Side-chain swaps in a minibinder against a DUF4240 domain-containing protein

The target, a DUF4240 domain-containing protein from Bacillota: MDENEFWNIISMLDWRYSGDDEKVLKRAINYLSKKPNEDIFAFYDILSKLLYDLDGIQYAKNIGEDSYINEDEPFSEDLFLYARCVVVANGKELYYEVLNTPSEMPRDLELESLLYIAPEAYEKKNDSEFEYVSKYDFETFSNKHKWMTH

The starting minibinder, 73 residues long: GITVEELIEEIFERLKDISKAHIYIVANFIRTEAQFNPGESVVSIAEKAAEIMKELEGEEGYFRMQELVEEAQ

Computed backbone of the complex, before any changes:
Amino acid sequence: MDENEFWNIISMLDWRYSGDDEKVLKRAINYLSKKPNEDIFAFYDILSKLLYDLDGIQYAKNIGEDSYINEDEPFSEDLFLYARCVVVANGKELYYEVLNTPSEMPRDLELESLLYIAPEAYEKKNDSEFEYVSKYDFETFSNKHKWMTH
Amino acid sequence: GITVEELIEEIFERLKDISKAHIYIVANFIRTEAQFNPGESVVSIAEKAAEIMKELEGEEGYFRMQELVEEAQ
Repeated sequence: MDENEFWNIISMLDWRYSGDDEKVLKRAINYLSKKPNEDIFAFYDILSKLLYDLDGIQYAKNIGEDSYINEDEPFSEDLFLYARCVVVANGKELYYEVLNTPSEMPRDLELESLLYIAPEAYEKKNDSEFEYVSKYDFETFSNKHKWMTH
Repeated sequence: GITVEELIEEIFERLKDISKAHIYIVANFIRTEAQFNPGESVVSIAEKAAEIMKELEGEEGYFRMQELVEEAQ
């Protein structure tokens, strides 16, 4: 699977059901669950890379009420991850706009469920637990270089 | 009348001063609604899109979308 197929799968998200994550994601999960396991792993790797590339202070300061302030102020690592998921979920054009212009980060939006597409597709296909470890770590603060602006 | 793609182009051009994330969210709704409801008029889709923009940008966003709905007629 290449990045073009990744974005094709993202385009299957059903925004008629915005607010009902299960319905929004159902088409993508069903489609991916019919692909070879290698494609499910590649989807997860591409998603993880895209999220990793948004893991930085310049993005984190632009997510609305929960924006990063400084190392002494409370900051939710999970809410930032979920905000980055919104950027990916809304397509390639928005993703690269935000990547190149961090002030375009969505404010006060989150989509945790995007992280579950590959696990759910794998478990649907294989009837077994998804244990694949991605090449990229999407967790907040993993991209050390993008947090070193002091 | 205008097409679905023309509606999306108008939204990007005329509302470019608001959040691009919100514009893409609305555009994705418009494309999905049109895909699954091919008999639905562009005006009907635009009215639904205005309601989504109201949730994202409030009453000002709603009224700006309504101007586009009027022009789609």

The binder meets the target through its second helix. At one end, binder K20 forms a salt bridge with target E97, while binder A21 and Y24 lie against target L94. In the middle, binder N28 hydrogen-bonds to target N90. Further along, binder F29, T32 and F36 gather around target R16.

All structures and outcomes here are computed by structure prediction, and no binding was measured. Each candidate makes its swaps in the running best, initially the starting binder.

Candidate 1, I23L/T32D/Q35E, is a poorer predicted binder. Binder T32 rests against target D14 and R16. Aspartate there gains a hydrogen bond to the target W15 backbone but brings a negative charge close to target D14, so repulsion is a plausible cost. The other swapped positions have little or no contact with the target.

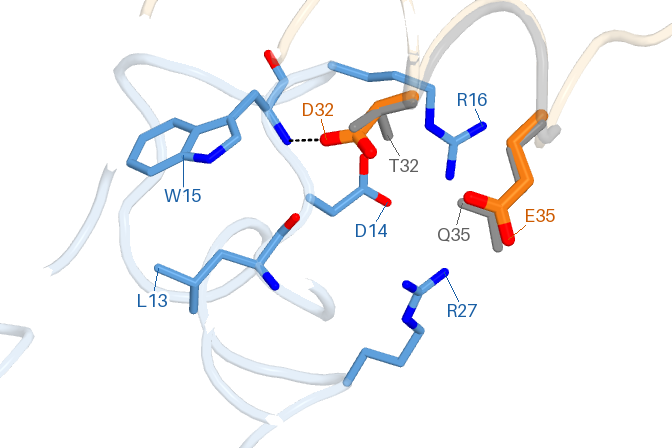
T32D/Q35E beside target D14, W15, R16 and R27, with old side chains gray, new ones orange and target residues blue. These views use one predicted model apiece and draw its polar contacts as dashes; the text follows the consensus of the predictions, so the two can differ.

Candidate 2, H22I/Y24S/N28I, is predicted to bind far worse. Binder Y24 normally covers target E93 and L94, and binder N28 hydrogen-bonds to both the backbone and side chain of target N90. The variant cannot be placed reliably, perhaps because serine lacks the ring and the isoleucine side chain cannot hydrogen-bond.

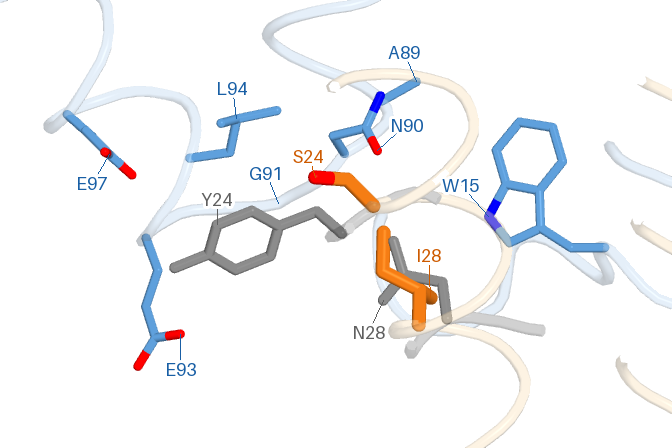
Y24S/N28I with target W15, N90, E93 and L94.

With F29Q/N37H, candidate 3 is much less likely to bind, by the model. Binder F29 leans on target R16, which binder loop residue N37 only grazes. Aromatic rings stack well against arginine, so losing this one may matter, though there is no dependable complex to inspect.

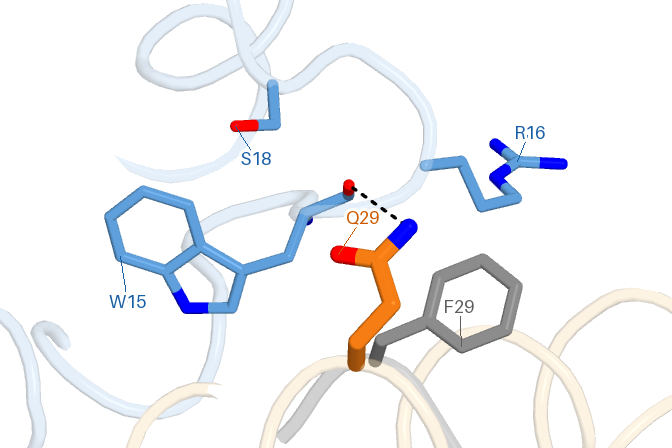
F29Q near target W15, R16 and S18.

Candidate 4, Y24H/I25M/N28Y, is computed to be strongly unfavorable, and its placement is uncertain. Histidine offers target L94 a smaller, more polar ring, while tyrosine is probably too long to reproduce the hydrogen bonds from binder N28 to target N90.

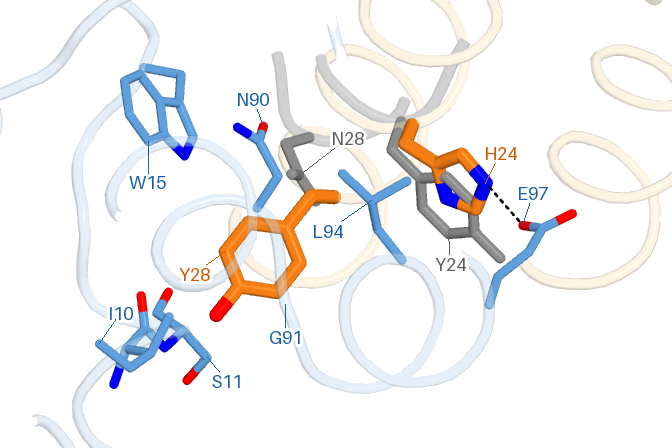
Y24H/N28Y among target W15, N90, L94 and E97.

In candidate 5, K20E/Y24E is predicted to impair binding severely. The original lysine and tyrosine face an acidic patch made of target E93, E97 and E104. No clear binding mode emerges, which fits giving up a salt bridge and a ring while adding negative charge there.

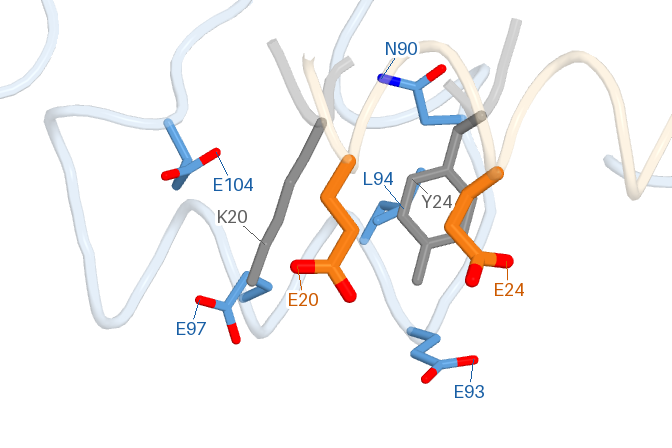
K20E/Y24E with target E93, L94, E97 and E104.

Candidate 6, K20H/F36D, is a far poorer predicted binder, with no trustworthy arrangement on the target. Histidine is mostly neutral and would be a weak partner for target E97. Aspartate might seem to suit target R16 and R27, but it lacks the broad face that binder F36 lays against them.

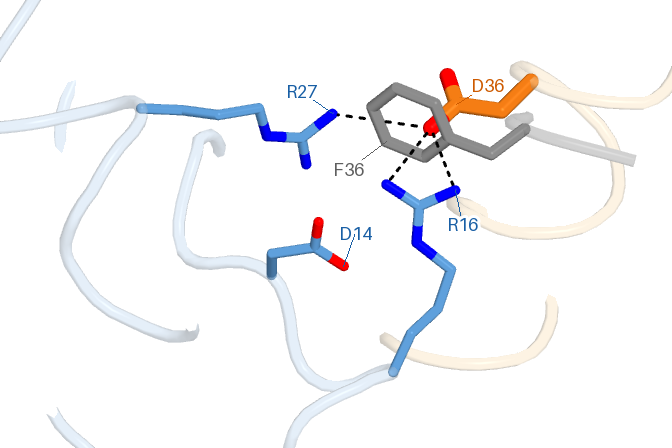
F36D beside target D14, R16 and R27.

Candidate 7 carries N28H/T32K/F36L and is predicted to bind much worse. It changes the amide bonded to target N90 along with residues touching target D14, R16 and R27. The resulting geometry is too uncertain to single out a cause.

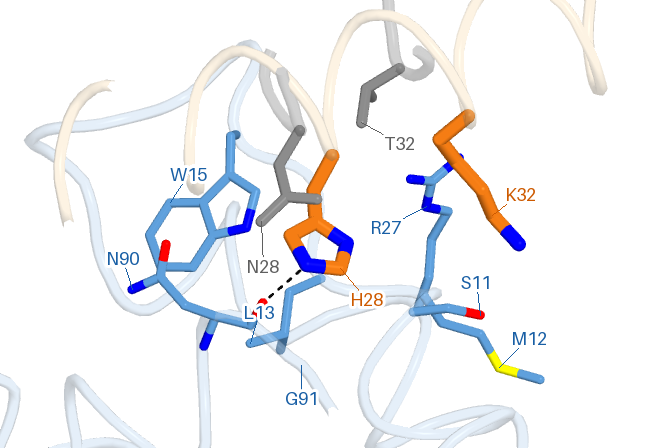
N28H/T32K near target L13, W15, R27 and N90.

I25G/F36Y makes candidate 8 far less likely to bind, by the model, and leaves its position unresolved. Binder I25 only brushes target N90 and L109, but glycine could destabilize the binding helix. Tyrosine preserves the ring facing target R16 and R27. The starting binder remains the running best.

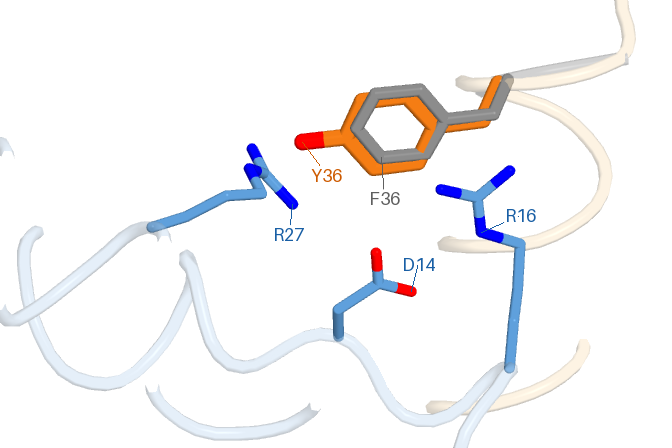
F36Y with target D14, R16 and R27, the variant superimposed on the earlier design's pose.

Candidate 9, F36Y/F63K, is a better predicted binder and becomes the running best. Binder Y36 keeps the contacts with target R16 and R27, reaches target D14 and hydrogen-bonds to target R27. Binder position 63, on the fourth helix, has no lasting target contact, although an indirect contribution is possible. Since tyrosine is accepted here, glycine looks the likelier problem in candidate 8.

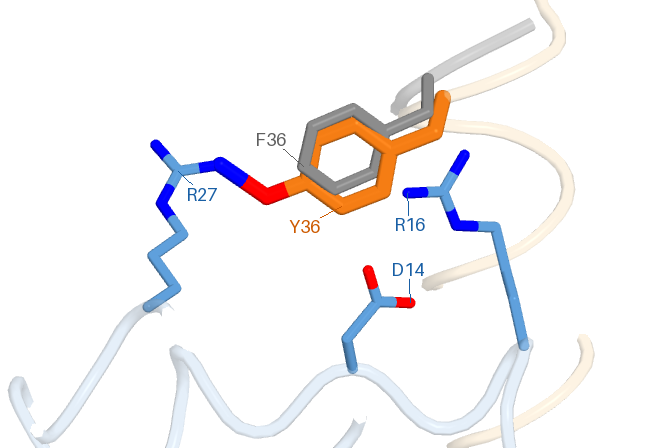
F36Y alongside target D14, R16 and R27.

Candidate 10, Y24E/Y36F, is computed to be highly unfavorable. In the running best, binder Y24 lies across target E93, L94 and E97 and hydrogen-bonds to the last of these. The variant has no reliable placement. Phenylalanine merely restores the starting residue, so suspicion falls on putting glutamate against the acidic patch.

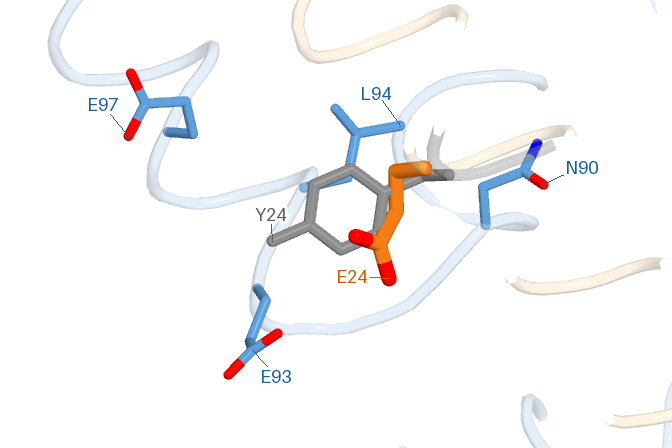
Y24E with target N90, E93, L94 and E97.

In candidate 11, T32S/Y36F is predicted to improve binding, and both swaps carry forward. Binder T32 touches target D14, W15 and R16, whereas serine settles against target W15 and hydrogen-bonds to its backbone. Dropping the methyl group may let the hydroxyl approach more easily. Binder F36 keeps the tyrosine's neighbors without its hydrogen bond to target R27, so that bond appears dispensable.

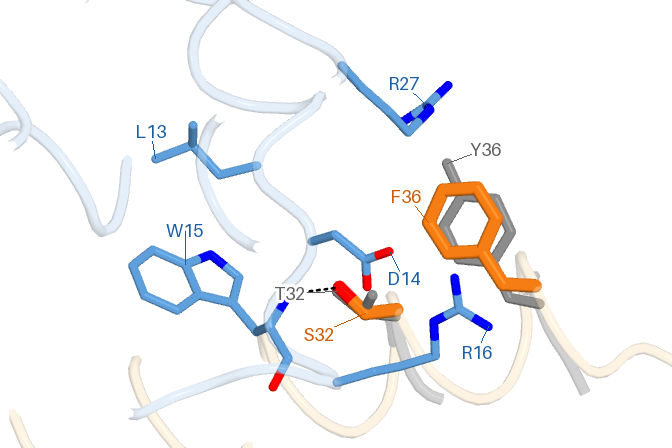
T32S/Y36F beside target L13, D14, W15, R16 and R27.

Candidate 12, I25Y/Q35H, is predicted to bind far worse. Unlike the lightly engaged isoleucine, binder Y25 presses against target W15 and hydrogen-bonds to target S18, while binder position 35 still only skims target R27. Elsewhere, binder E33 loses its contact with target R16. The bulky ring may shift the helix, but the contacts do not readily explain so large a drop.

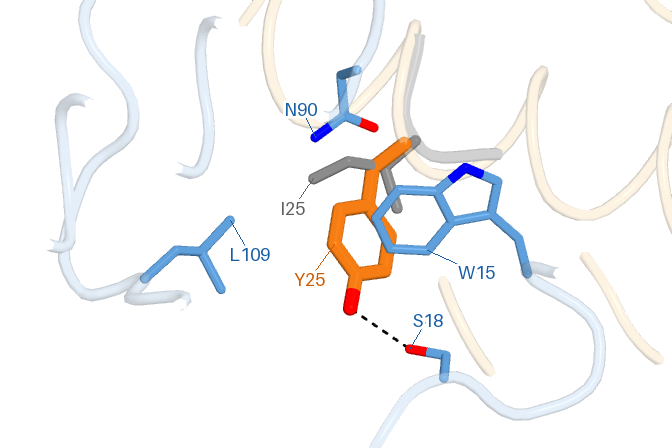
I25Y among target W15, S18, N90 and L109.

N28F/F29Q makes candidate 13 a much poorer predicted binder. Binder F28 touches target I10, N90 and G91 but gives up the asparagine's hydrogen bonds. Binder Q29 trades target R16 for contact with target W15 and a hydrogen bond to target N90, and binder Y24 loses its bond to target E97. Apparently the amide and the ring cannot simply exchange places.

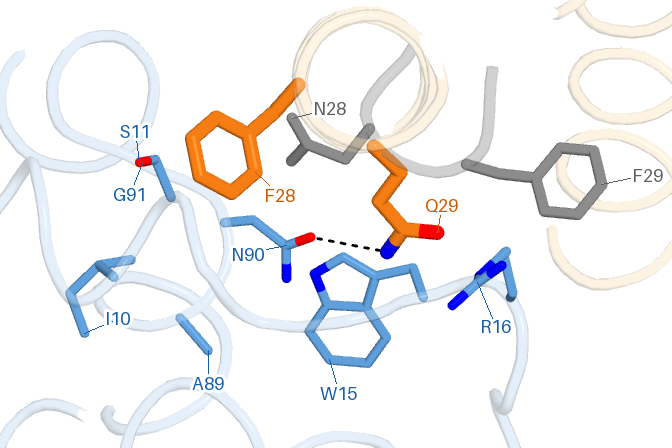
N28F/F29Q with target I10, W15, R16, N90 and G91.

Candidate 14, I25R/F36I, is much less likely to bind, by the model, and yields no convincing complex. Arginine puts a long, charged side chain near hydrophobic target L109, and isoleucine removes the flat surface against target D14, R16 and R27. Either could be responsible.

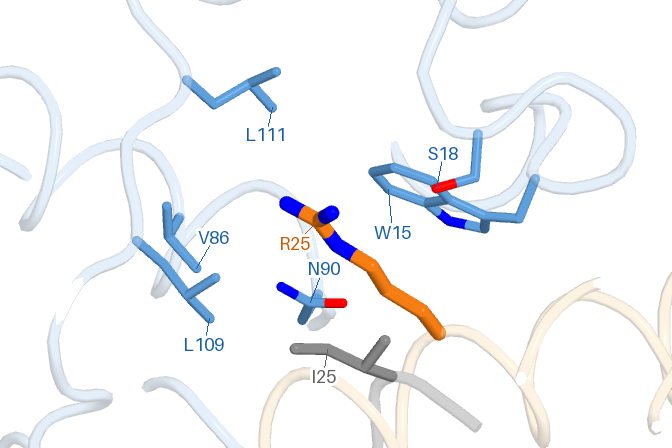
I25R near target W15, S18, N90 and L109.

Candidate 15, L15F/Q35K/S44D, is computed to be favorable and takes over as the running best. Binder position 35 exchanges a glancing contact with target R27 for equally light ones with target S11 and M12. Binder positions 15, in a loop, and 44, on the third helix, make no persistent target contact before or after. Binder N37 gains a hydrogen bond to target R16, which may help, but no single swap can be credited.

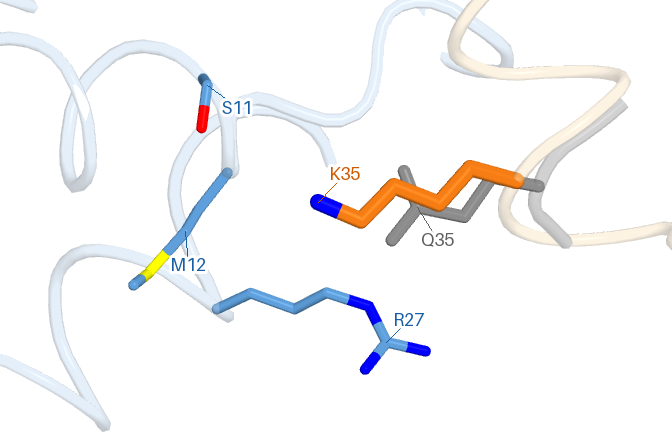
Q35K beside target S11, M12 and R27.

In candidate 16, N28Y/S32Y/F36E is predicted to impair binding greatly. Binder N28 hydrogen-bonds to target N90, and binder S32 now bonds to the backbone of target L13 and W15. Tyrosines probably crowd these close approaches, while glutamate removes the ring beside the target arginines. The model cannot seat the variant with any certainty.

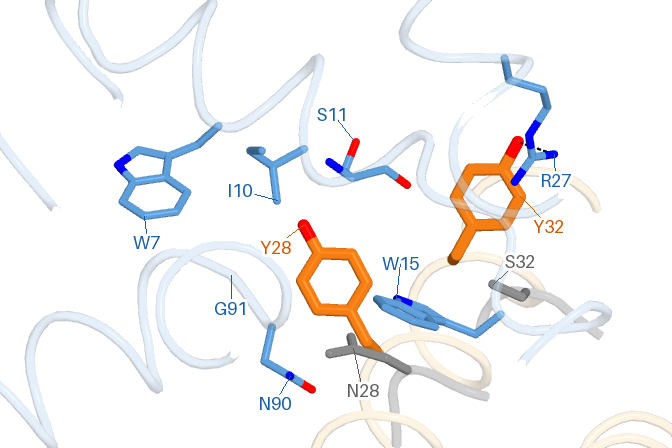
N28Y/S32Y among target I10, S11, W15, R27 and N90.

Candidate 17, Y24K/F36Y, is a far poorer predicted binder. Binder K24 still touches target L94 and forms salt bridges with target E93 and E97, and binder position 36 keeps its neighbors. Because candidate 9 tolerates F36Y, the likelier cause is losing the ring of binder Y24, for which complementary charge seems an inadequate substitute.

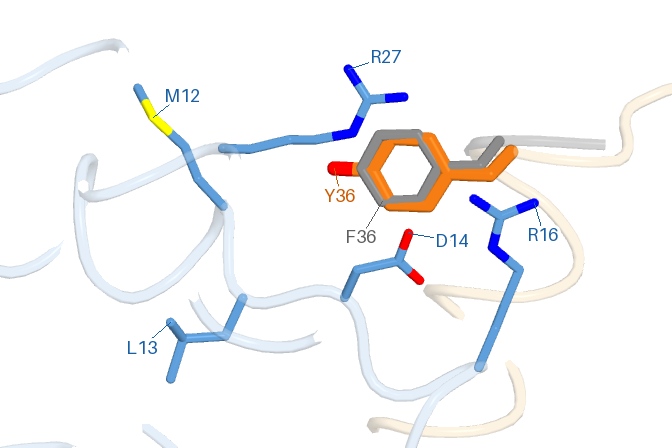
F36Y with target M12, L13, D14, R16 and R27.

Candidate 18, S19A/K20R, is predicted to bind much worse. Binder R20 retains the salt bridge to target E97 and the backbone hydrogen bond with target E104. Binder A19 grazes target M105 as well as E104, and binder H22 gains a hydrogen bond to the target R107 backbone. These contacts do not account for the loss.

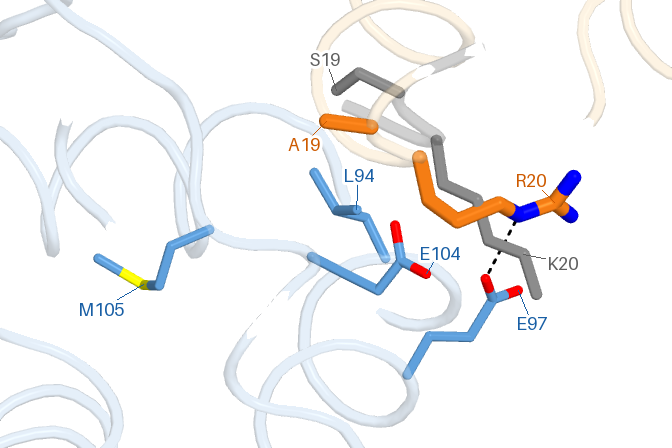
S19A/K20R near target L94, E97, E104 and M105.

The best design overall is candidate 15, which differs from the start by L15F/T32S/Q35K/S44D/F63K. It is a far better predicted binder than the start, and its interface is modelled with confidence.

Its sequence: GITVEELIEEIFERFKDISKAHIYIVANFIRSEAKFNPGESVVDIAEKAAEIMKELEGEEGYKRMQELVEEAQ

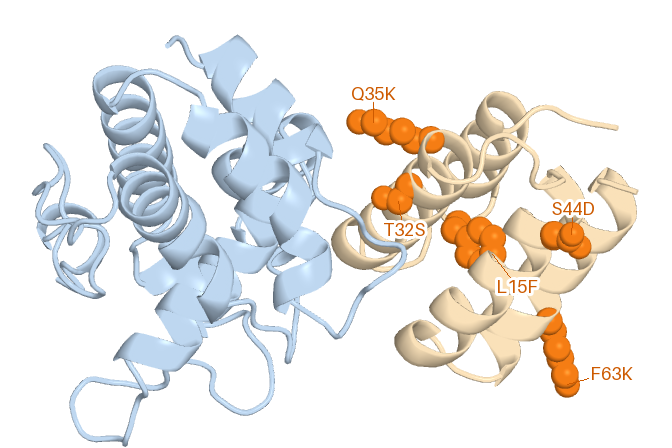
The whole final complex, with the target pale blue, the binder pale orange and side chains that differ from the start as orange spheres.

For this target, the predictions favor a helix that pairs aromatic rings with small hydrogen-bonding side chains, although the swaps come in groups and each positional preference is an inference. At the acidic end, they favor binder K20 against target E97 and E104, compact A21 against target L94 and P106, and Y24 covering target L94 while bonding to target E97. In the middle, they favor binder N28 for target N90 and S32 for the backbone of target L13 and W15. Around target R16, they favor binder F29 and either phenylalanine or tyrosine at 36, supported by binder E33 and N37.

The same predictions argue against acidic side chains at binder positions 20, 24, 32 and 36, bulky ones at 28 and 32, and removing the rings at 24, 29 and 36. They also favor leaving binder I25 and the S19/K20 pair alone, even when a replacement appears to add contacts.